# Fitting a nanobody to a crAss001_48 related protein

A helical surface that mixes leucines with charged side chains poses a chemical dilemma. Covering the leucines is favorable, but any charge buried alongside them loses its water and needs a new partner. That is the problem here for a nanobody (VHH) against a crAss001_48 related protein from Acinetobacter, possibly a single domain of it.

Target sequence: MEGYRLFAKPQPPKNHIERMQSEKHELDVKLTALKAFLAKLGTDEAPLLTDEQVNSLELQAKAMEDYSDILGYRIEYDSEYLNAIGG

Starting nanobody: QVQLVESGGGLVQAGGSLRLSCAASGSVSGIYQAGWYRQAPGKQRELVAAIFFLGFTIYADSVKGRFTISRDNAKNTVYLQMNSLKPGDTAVYYCNLRPKNQEEPKWYWGQGTQVTVSS

Modelled complex:
């Protein structure tokens, strides 16, 4: 394999975009479930959590949301870049 | 003891805006979690929006992009800004909150404020 020929035009491979799309989808499913759990904390049906437990879940949800947003940006940019250089 | 005072409800034409407030008084040193819920006649109470201690927010799909939950920690007050109101938003709106630094976690509920959106 001639590795330098693979990079003659610096472009992300198409399967890389598909991997990011799959990763974002899986992350978003888990984030939706976490948000649903957090929403239940304001109801009588939820277990009582300590302040620290709730704080940790909030931090986790924020981290997951930020990661999802970054993946979305990268997918958009890389898709537009590929269209611009190769059609 | 914590008491919640809701205000800002009323009658508004479709497309209009209202801002609900929920002020907590008593033994309150901060808000860990707060939410707005609504209940229309003959329907179950549903979550509209929630805000957590570090500012993370959750919205019902039906209100995303139109409603904004916020808080003023200095006033121990939670707000719901409701824009582009629709007749389907007509309901009694309840706030609840969980104060910070409680020996036992406890939720407090307001008595509700009516929002009516006319065609």
């Amino acid at each position: 394999m001639e590795g330098y020929r693979l990079f003659a035009k610096p472009q992300p491979p198409k399967n890389h975009i598909e991997r990011m799309q799959s990763e974002k989808h899986e992350l978003d499913v888990k984030l939706t479930a976490l948000k649903a759990f957090l929403a239940k904390l304001g109801t009588d049906e939820a277990p009582l959590l300590t302040d620290e437990q709730v704080n940790s879940l909030e931090l986790q949800a924020k981290a997951m949301e930020d990661y999802s947003d970054i993946l979305g940006y990268r997918i958009e940019y890389d898709s537009e870049y590929l269209n611009a250089i190769g059609g | 003891q914590v008491q919640l005072v809701e205000s800002g409800g009323g009658l508004v034409q479709a497309g209009g805006s209202l801002r609900l407030s929920c002020a907590a008084s008593g033994s309150v040193s901060g808000i860990y979690q707060a939410g707005w819920y609504r209940q229309a006649p003959g329907k179950q109470r549903e979550l509209v929006a929630a805000i957590f201690f570090l500012g993370f927010t959750i919205y019902a799909d039906s209100v995303k992009g139109r409603f904004t939950i916020s808080r003023d920690n200095a006033k121990n007050t939670v707000y719901l800004q409701m824009n582009s109101l629709k007749p389907g938003d007509t309901a009694v709106y309840y706030c609840n909150l969980r104060p910070k630094n409680q020996e036992e976690p406890k939720w407090y509920w307001g008595q509700g404020t009516q929002v009516t959106v006319s065609s």

All structures and binding outcomes here are computed predictions, not assay results. Numbering runs sequentially along each chain, without an antibody scheme. A script chooses the nanobody replacements, and each variant is compared with the best design so far, the reference. The first reference is the starting nanobody, which has no reliable modelled position on the target.

## p.Phe53Leu/p.Asn96Arg/p.Arg98Ser

What happens when CDR2 loses a ring and CDR3's arginine moves two places? None of the old residues has dependable contacts. Predicted affinity decreases. The variant's position is also uncertain, so contacts cannot explain the loss.

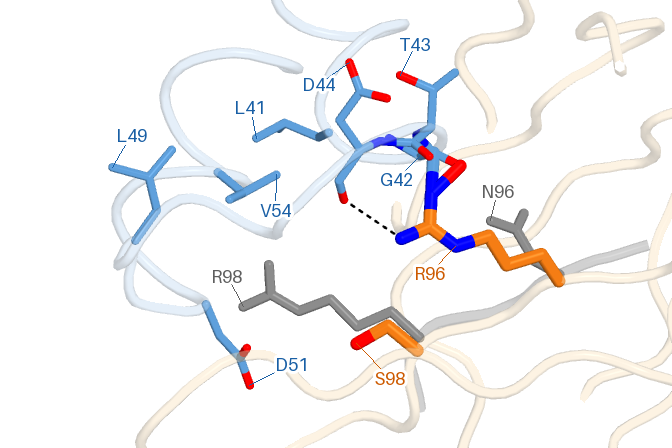
p.Asn96Arg/p.Arg98Ser with target Leu41, Gly42 and Asp51; old side chains are gray, new ones orange and target residues blue. The close-ups each come from a single predicted structure, whose polar contacts are dashed; only those that persist from model to model count as bonds in the text.

## p.Tyr32Ala/p.Leu54Gly/p.Gly55Ala/p.Phe56Leu

How does the nanobody fare with mostly smaller side chains in CDR1 and CDR2? The originals have no established partners. The change is predicted to be harmless, but the variant finds no clear position either, and the reference stays.

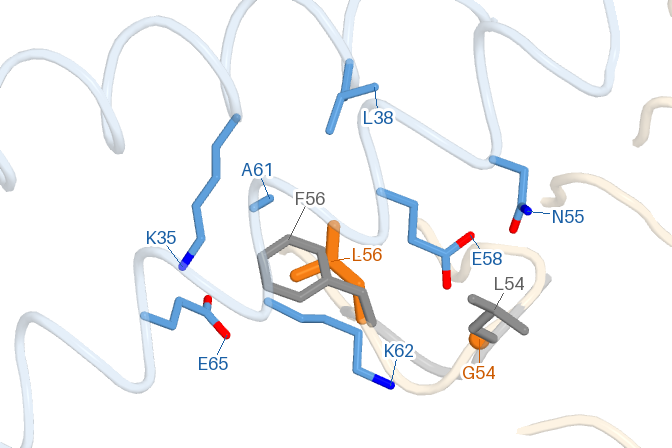
p.Phe56Leu/p.Leu54Gly with target Leu38, Glu58 and Lys62.

## p.Tyr32Lys/p.Phe56Asn/p.Arg98Ser/p.Lys100Arg

What if two aromatic residues turn polar while CDR3 sheds a positive charge? Again, the old contacts are unknown. Predicted binding is weaker, and the complex remains too uncertain to show why.

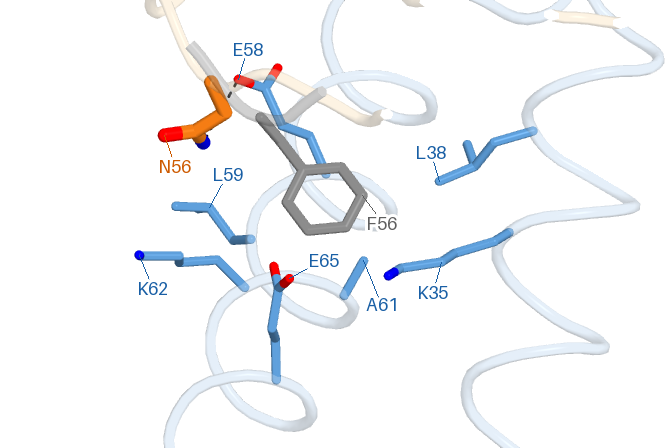
p.Phe56Asn with target Glu58, Ala61 and Lys62.

## p.Tyr32Asp/p.Leu54Gln/p.Ile58Thr/p.Gln102Arg

What does extra polarity in all three loops do? No contacts can be assigned to the outgoing residues. The predicted effect is negative. Losing hydrophobic surface may matter, but there is no trustworthy interface to support that idea.

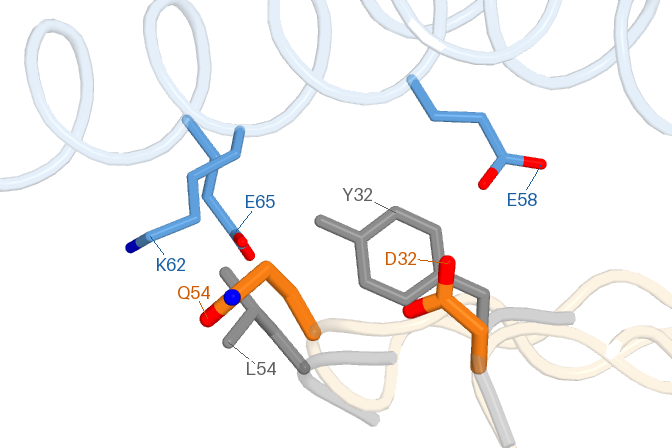
p.Leu54Gln/p.Tyr32Asp with target Glu58, Lys62 and Glu65, the old binder overlaid on the new pose.

## p.Trp107His

Does ring size matter in CDR3? Trp107, with no known partner yet, becomes a smaller, more polar histidine. Predicted affinity holds steady. The binding position remains unresolved, and the starting nanobody is still the reference.

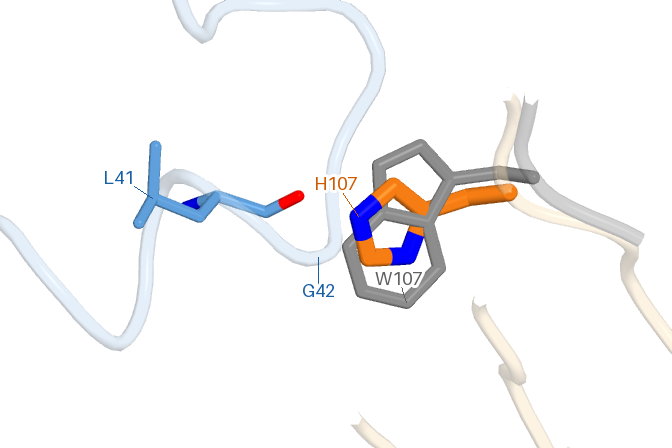
p.Trp107His with target Leu41 and Gly42.

## p.Arg98Lys

What comes of trading one positive side chain for another? Arg98 in CDR3 has no assignable contacts. The result is a large predicted gain, and this variant becomes the reference.

The nanobody now takes a defined position, with Lys98 forming a salt bridge to target Asp51. That pairing plausibly helps, but arginine carries the same charge, so the bridge alone does not explain the size of the gain.

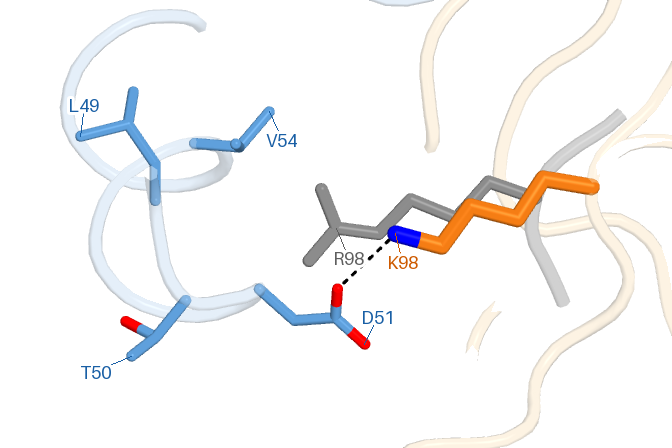
p.Arg98Lys with target Asp51 and Val54.

## p.Phe52Tyr

What does a hydroxyl do on CDR2's Phe52, which rests against target Leu38 and Glu58? The predicted effect is neutral, so phenylalanine stays. Tyrosine keeps both contacts and adds a hydrogen bond to the Leu38 backbone. That bond may only repay the cost of taking the hydroxyl out of water.

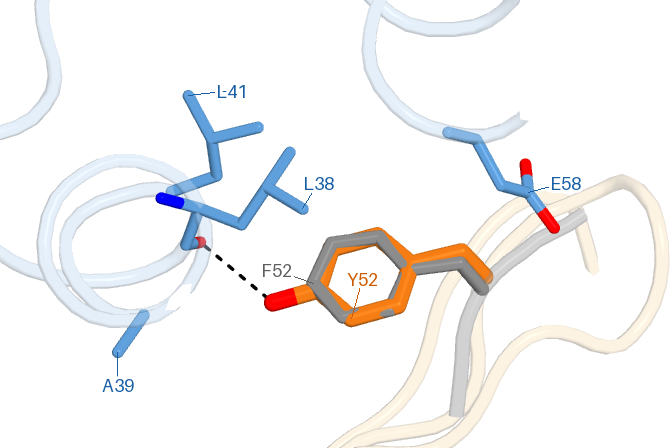
p.Phe52Tyr with target Leu38 and Glu58.

## p.Gln33Val/p.Phe53Ile/p.Phe56Trp/p.Trp107Arg

What follows when three aromatic residues change along with Gln33? The glutamine grazes target Leu38, Leu41 and Gly42. Phe53 and Phe56 make backbone hydrogen bonds to target Glu58, and Phe56 also lies against Lys35, Glu58, Ala61, Lys62 and Glu65. Trp107 covers target Leu41 and Gly42, hydrogen bonding to the Leu41 backbone.

Predicted affinity decreases sharply, and the defined binding position disappears. Crowding at 56 or a charge beside target Leu41 could contribute, but no replacement is isolated.

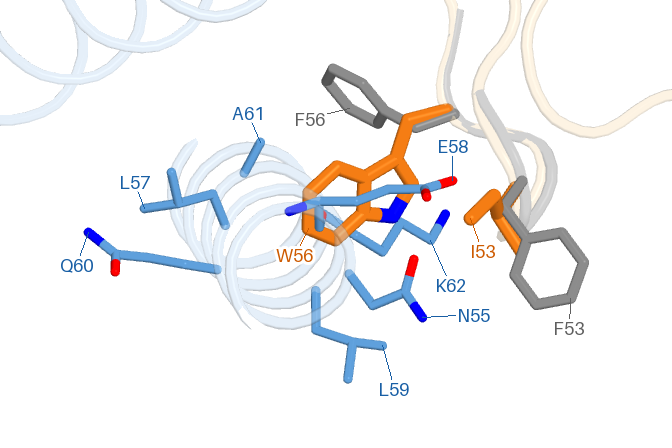
p.Phe56Trp/p.Phe53Ile with target Glu58, Ala61 and Lys62, the variant overlaid on the earlier design's pose.

## p.Phe56Asn/p.Ile58Glu/p.Asn96Gly/p.Trp107Tyr

How does a more polar CDR2 combine with smaller CDR3 residues? Phe56 and Trp107 have the contacts just described, Ile58 touches target Lys35 and Leu38, and Asn96 hydrogen bonds to the target's Gly42 backbone.

The combination is predicted to be very harmful, and the nanobody can no longer be placed reliably. Stripping hydrophobic cover from the target helix is one plausible cause.

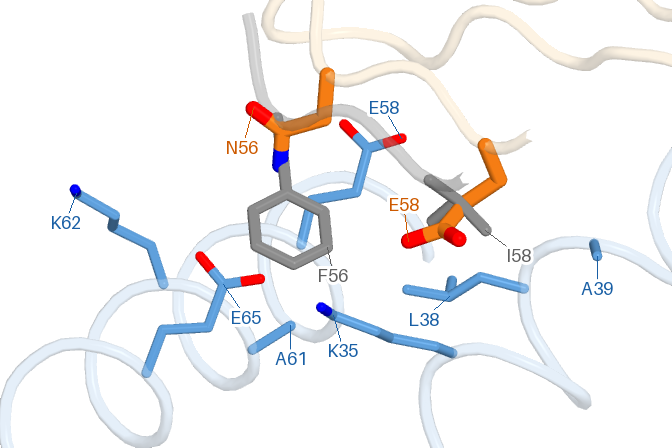
p.Phe56Asn/p.Ile58Glu with target Lys35, Leu38 and Glu58.

## p.Tyr32Val/p.Phe52Leu/p.Phe53Tyr/p.Asn96Gly

What happens when two rings become aliphatic, a third gains a hydroxyl and Asn96 loses its side chain? Tyr32 lies against target Asp51 and Asn55, hydrogen bonding to the former's backbone and to the latter. Phe52 touches target Leu38 and Glu58, Phe53 bonds to Glu58, and Asn96 to Gly42.

Predicted binding is much weaker. Val32 only touches Asp51, Leu52 loses Leu38, and Gly96 has no lasting contact, while Tyr53 keeps its backbone bond. The nanobody's Tyr37 gains contacts with target Leu41 and Gly42, apparently too little to compensate.

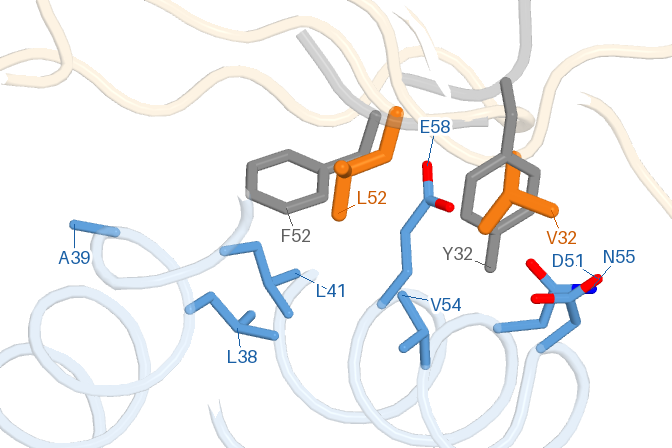
p.Tyr32Val/p.Phe52Leu with target Leu38, Asp51 and Asn55.

## p.Tyr32Arg/p.Ile58Leu/p.Trp107Phe

What does a charge in CDR1 do alongside two hydrophobic swaps? Tyr32 engages target Asp51 and Asn55, Ile58 meets Lys35 and Leu38, and Trp107 covers Leu41 and Gly42. Predicted affinity increases, and all three replacements enter the reference.

Arg32 keeps tyrosine's hydrogen bonds and adds a salt bridge to Asp51. Leu58 extends its reach to target Ala39. Phe107 still covers its patch without tryptophan's hydrogen bond, while framework Tyr37 bonds to the target's Gly42 backbone. Better charge pairing and packing may both contribute, but their shares are unknown.

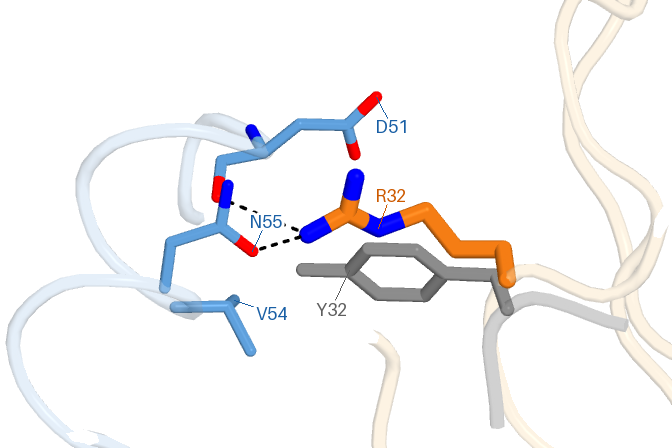
p.Tyr32Arg with target Asp51, Val54 and Asn55.

## p.Arg32Pro/p.Phe52Leu/p.Leu54Ile

How do proline in CDR1 and reshaped hydrophobic residues in CDR2 fare? Arg32 holds target Asp51 and Asn55, and Phe52 touches Leu38 and Glu58. Leu54 lies along target Asn55, Glu58 and Leu59, with a backbone bond to Glu58.

There is a large predicted loss. Pro32 makes no stable contact and Ile54 loses Asn55, though Leu52 keeps both partners. Proline may distort CDR1, and packing also thins at nanobody positions 56 and 58.

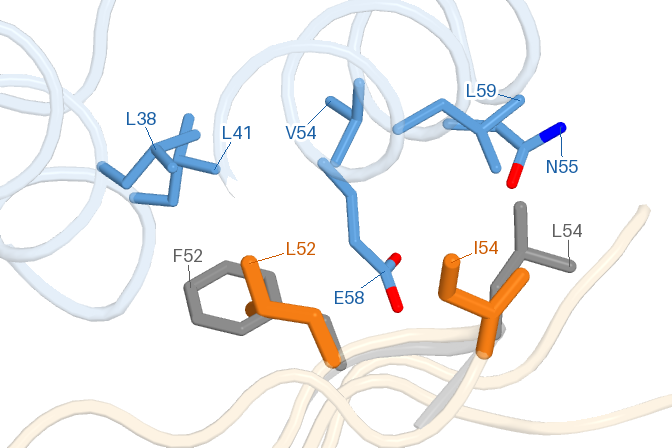
p.Leu54Ile/p.Phe52Leu with target Leu38, Asn55 and Glu58.

## p.Gln33Met/p.Phe53Leu/p.Gly55Val/p.Leu58Pro

What if CDR2 takes a valine and a proline amid two other swaps? Gln33 brushes target Leu41 and Gly42, Phe53 and Gly55 bond to Glu58 through their backbones, and Leu58 covers Lys35, Leu38 and Ala39.

The predicted effect is strongly negative, and no reliable complex remains. Valine and proline both restrict backbone geometry, so a misshapen CDR2 is a reasonable suspect.

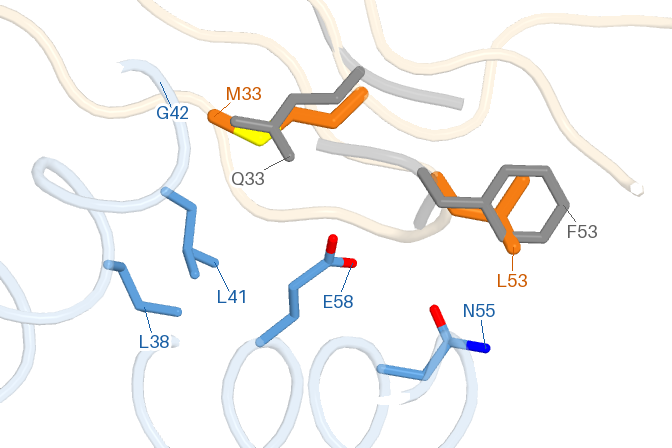
p.Phe53Leu/p.Gln33Met with target Leu41, Asn55 and Glu58.

## p.Arg32Asn/p.Phe53Ile/p.Gly55Lys

What happens when a positive charge moves from CDR1 to CDR2 and Phe53 loses its ring? Arg32 pairs with target Asp51 and bonds to Asn55, while the backbones of Phe53 and Gly55 bond to Glu58.

Predicted affinity decreases steeply. Asn32 keeps the Asn55 bond but lacks the salt bridge, and both backbone bonds to Glu58 survive. The cost may lie in loop strain, which these contacts would not reveal.

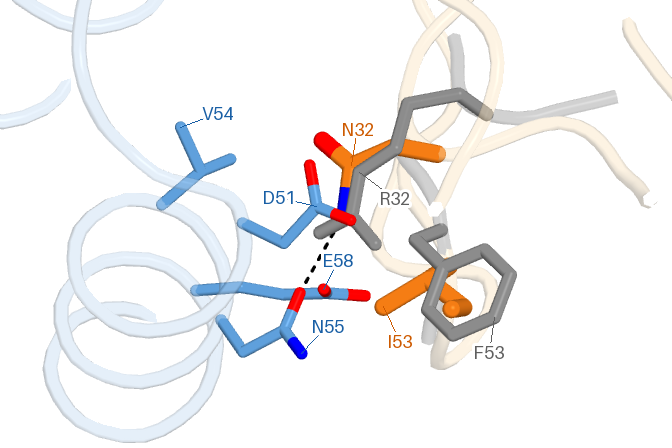
p.Arg32Asn/p.Phe53Ile with target Asp51, Asn55 and Glu58.

## p.Arg32Leu/p.Leu58Ile/p.Lys98Arg

What does leucine at 32 do when positions 58 and 98 revert? In the reference, Arg32 bridges to target Asp51, Lys98 only grazes it, and Leu58 touches Lys35, Leu38 and Ala39. Predicted binding is essentially unchanged, and the reference stays.

Leu32 rests on target Asp51 and Val54, and Ile58 loses Ala39. Arg98 now bridges to Asp51 and bonds to the target's Leu49 backbone. This suggests that either loop can supply the aspartate's partner.

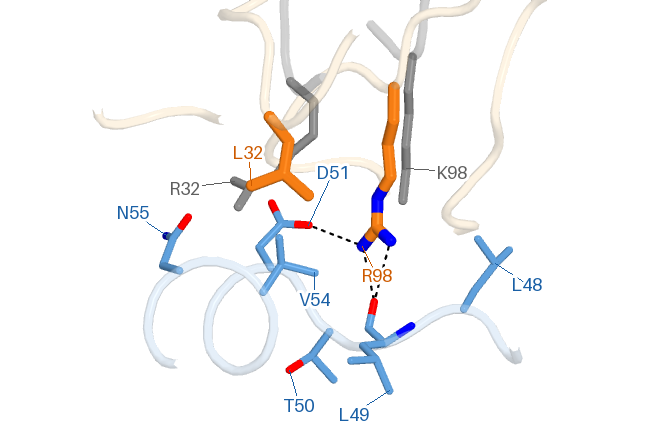
p.Arg32Leu/p.Lys98Arg with target Leu49, Asp51 and Val54.

## p.Phe53Arg

Does the side chain matter at Phe53, whose only contact is a backbone bond to target Glu58? Arginine here is predicted to be very harmful.

The backbone bond persists, but no salt bridge forms, and the nanobody's Arg32 loses its hydrogen bonds to target Asp51 and Asn55. The phenyl ring may help organize the neighboring loops, a job that the new charge could disrupt.

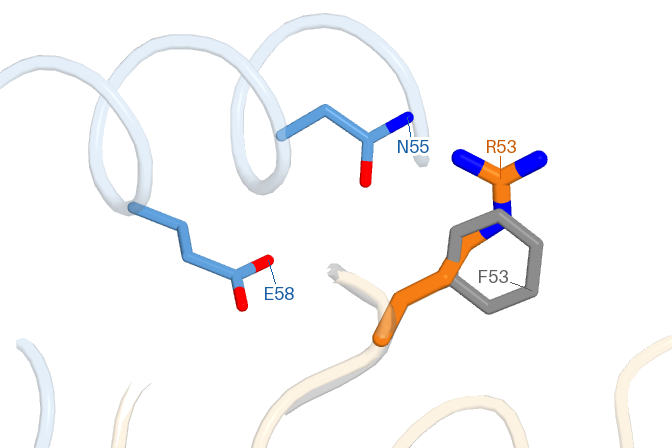
p.Phe53Arg with target Asn55 and Glu58.

## p.Gln33Ile/p.Leu54Phe/p.Phe56Leu/p.Asn101Gly

What if CDR2's leucine and phenylalanine trade places while two amides go? Leu54 touches target Asn55, Glu58 and Leu59, and Phe56 spans Leu38, Glu58, Ala61, Lys62 and Glu65. Gln33 skims target Leu41 and Gly42, and Asn101 has no persistent partner. The set is predicted to be helpful and becomes the reference.

Phe54 keeps leucine's contacts and adds packing and a backbone bond to target Lys62. Leu56 retains Glu58, Ala61 and Lys62, Ile33 lightly touches Leu41 and Val54, and Gly101 stays unengaged. The nanobody's Lys64 also no longer sits close to target Lys35. Wider coverage at 54 and less repulsion could explain the gain, though neither is isolated.

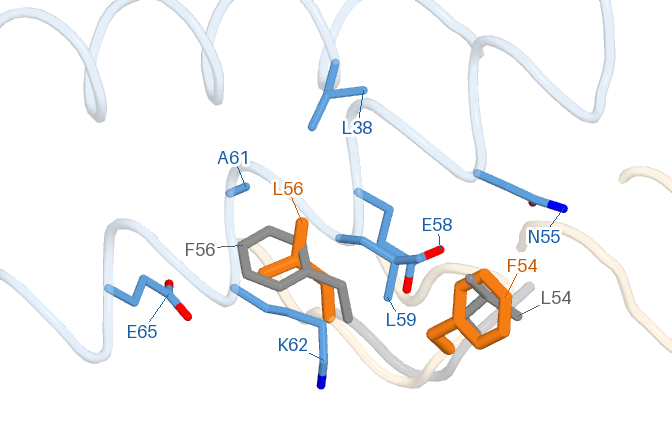
p.Phe56Leu/p.Leu54Phe with target Glu58, Leu59 and Lys62.

## p.Arg32Asn

What does asparagine alone do in place of Arg32, which bridges to target Asp51 and bonds to Asn55? It is predicted to be harmless, and the reference keeps arginine.

Asn32 preserves the Asn55 bond and touches target Asp51 and Val54, while Ile33 settles against Leu41 and Val54. The salt bridge seems dispensable here, perhaps because Lys98 also pairs with Asp51. That hints that the earlier loss involving Asn32 came from positions 53 or 55.

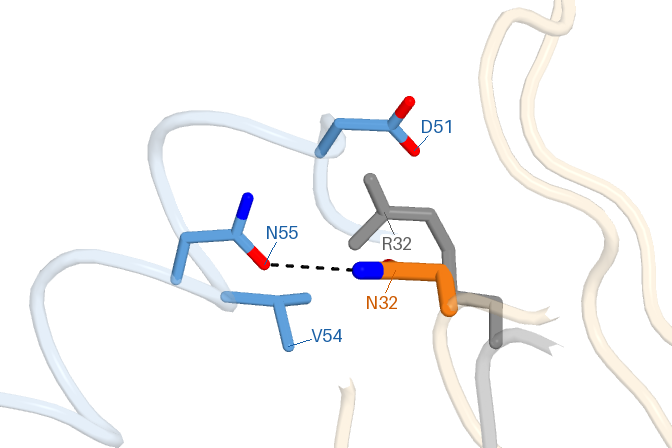
p.Arg32Asn with target Asp51, Val54 and Asn55.

## What this target wants

The best design carries p.Tyr32Arg/p.Gln33Ile/p.Leu54Phe/p.Phe56Leu/p.Ile58Leu/p.Arg98Lys/p.Asn101Gly/p.Trp107Phe. Its predicted binding is far stronger than the start's, and its interface is modelled with confidence.

Final nanobody: QVQLVESGGGLVQAGGSLRLSCAASGSVSGIRIAGWYRQAPGKQRELVAAIFFFGLTLYADSVKGRFTISRDNAKNTVYLQMNSLKPGDTAVYYCNLKPKGQEEPKFYWGQGTQVTVSS

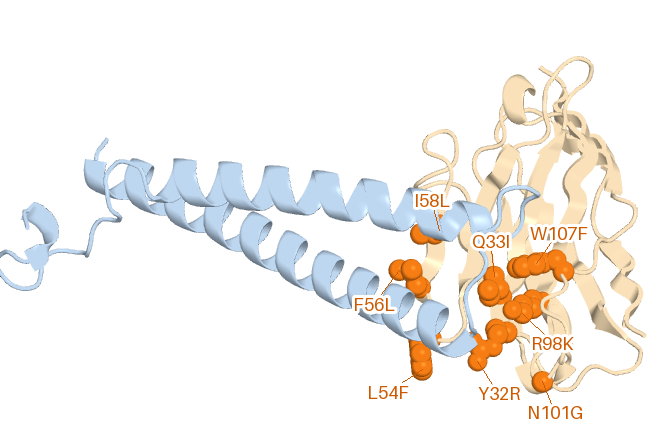
The final complex, with the target pale blue, the binder pale orange and side chains that differ from the start as orange spheres.

The predictions favor a hydrophobic CDR2 whose backbone, from 53 through 56, hydrogen bonds to target Glu58. Around that anchor, Phe52 covers target Leu38, Leu41 and Val54, with tyrosine tolerated. Phe54 and Leu56 lie along the helix toward target Lys62, while Leu58 and framework Leu47 meet Ala39. At target Leu41 and Gly42, Phe107 supplies aromatic cover, and Tyr37 and Asn96 bond to the Gly42 backbone.

Target Asp51 appears to want a positive partner. Lysine at 98 gives the clearest single predicted gain, although arginine serves in one later combination. Position 32 is more permissive, accepting arginine, asparagine or, alongside Arg98, leucine.

The clearest thing to avoid is arginine in place of Phe53. With less certainty, because the replacements come in groups, the predictions also disfavor proline at 32 or 58, bulky residues at 55, polar residues at 56 and 58, and the loss of Asn96.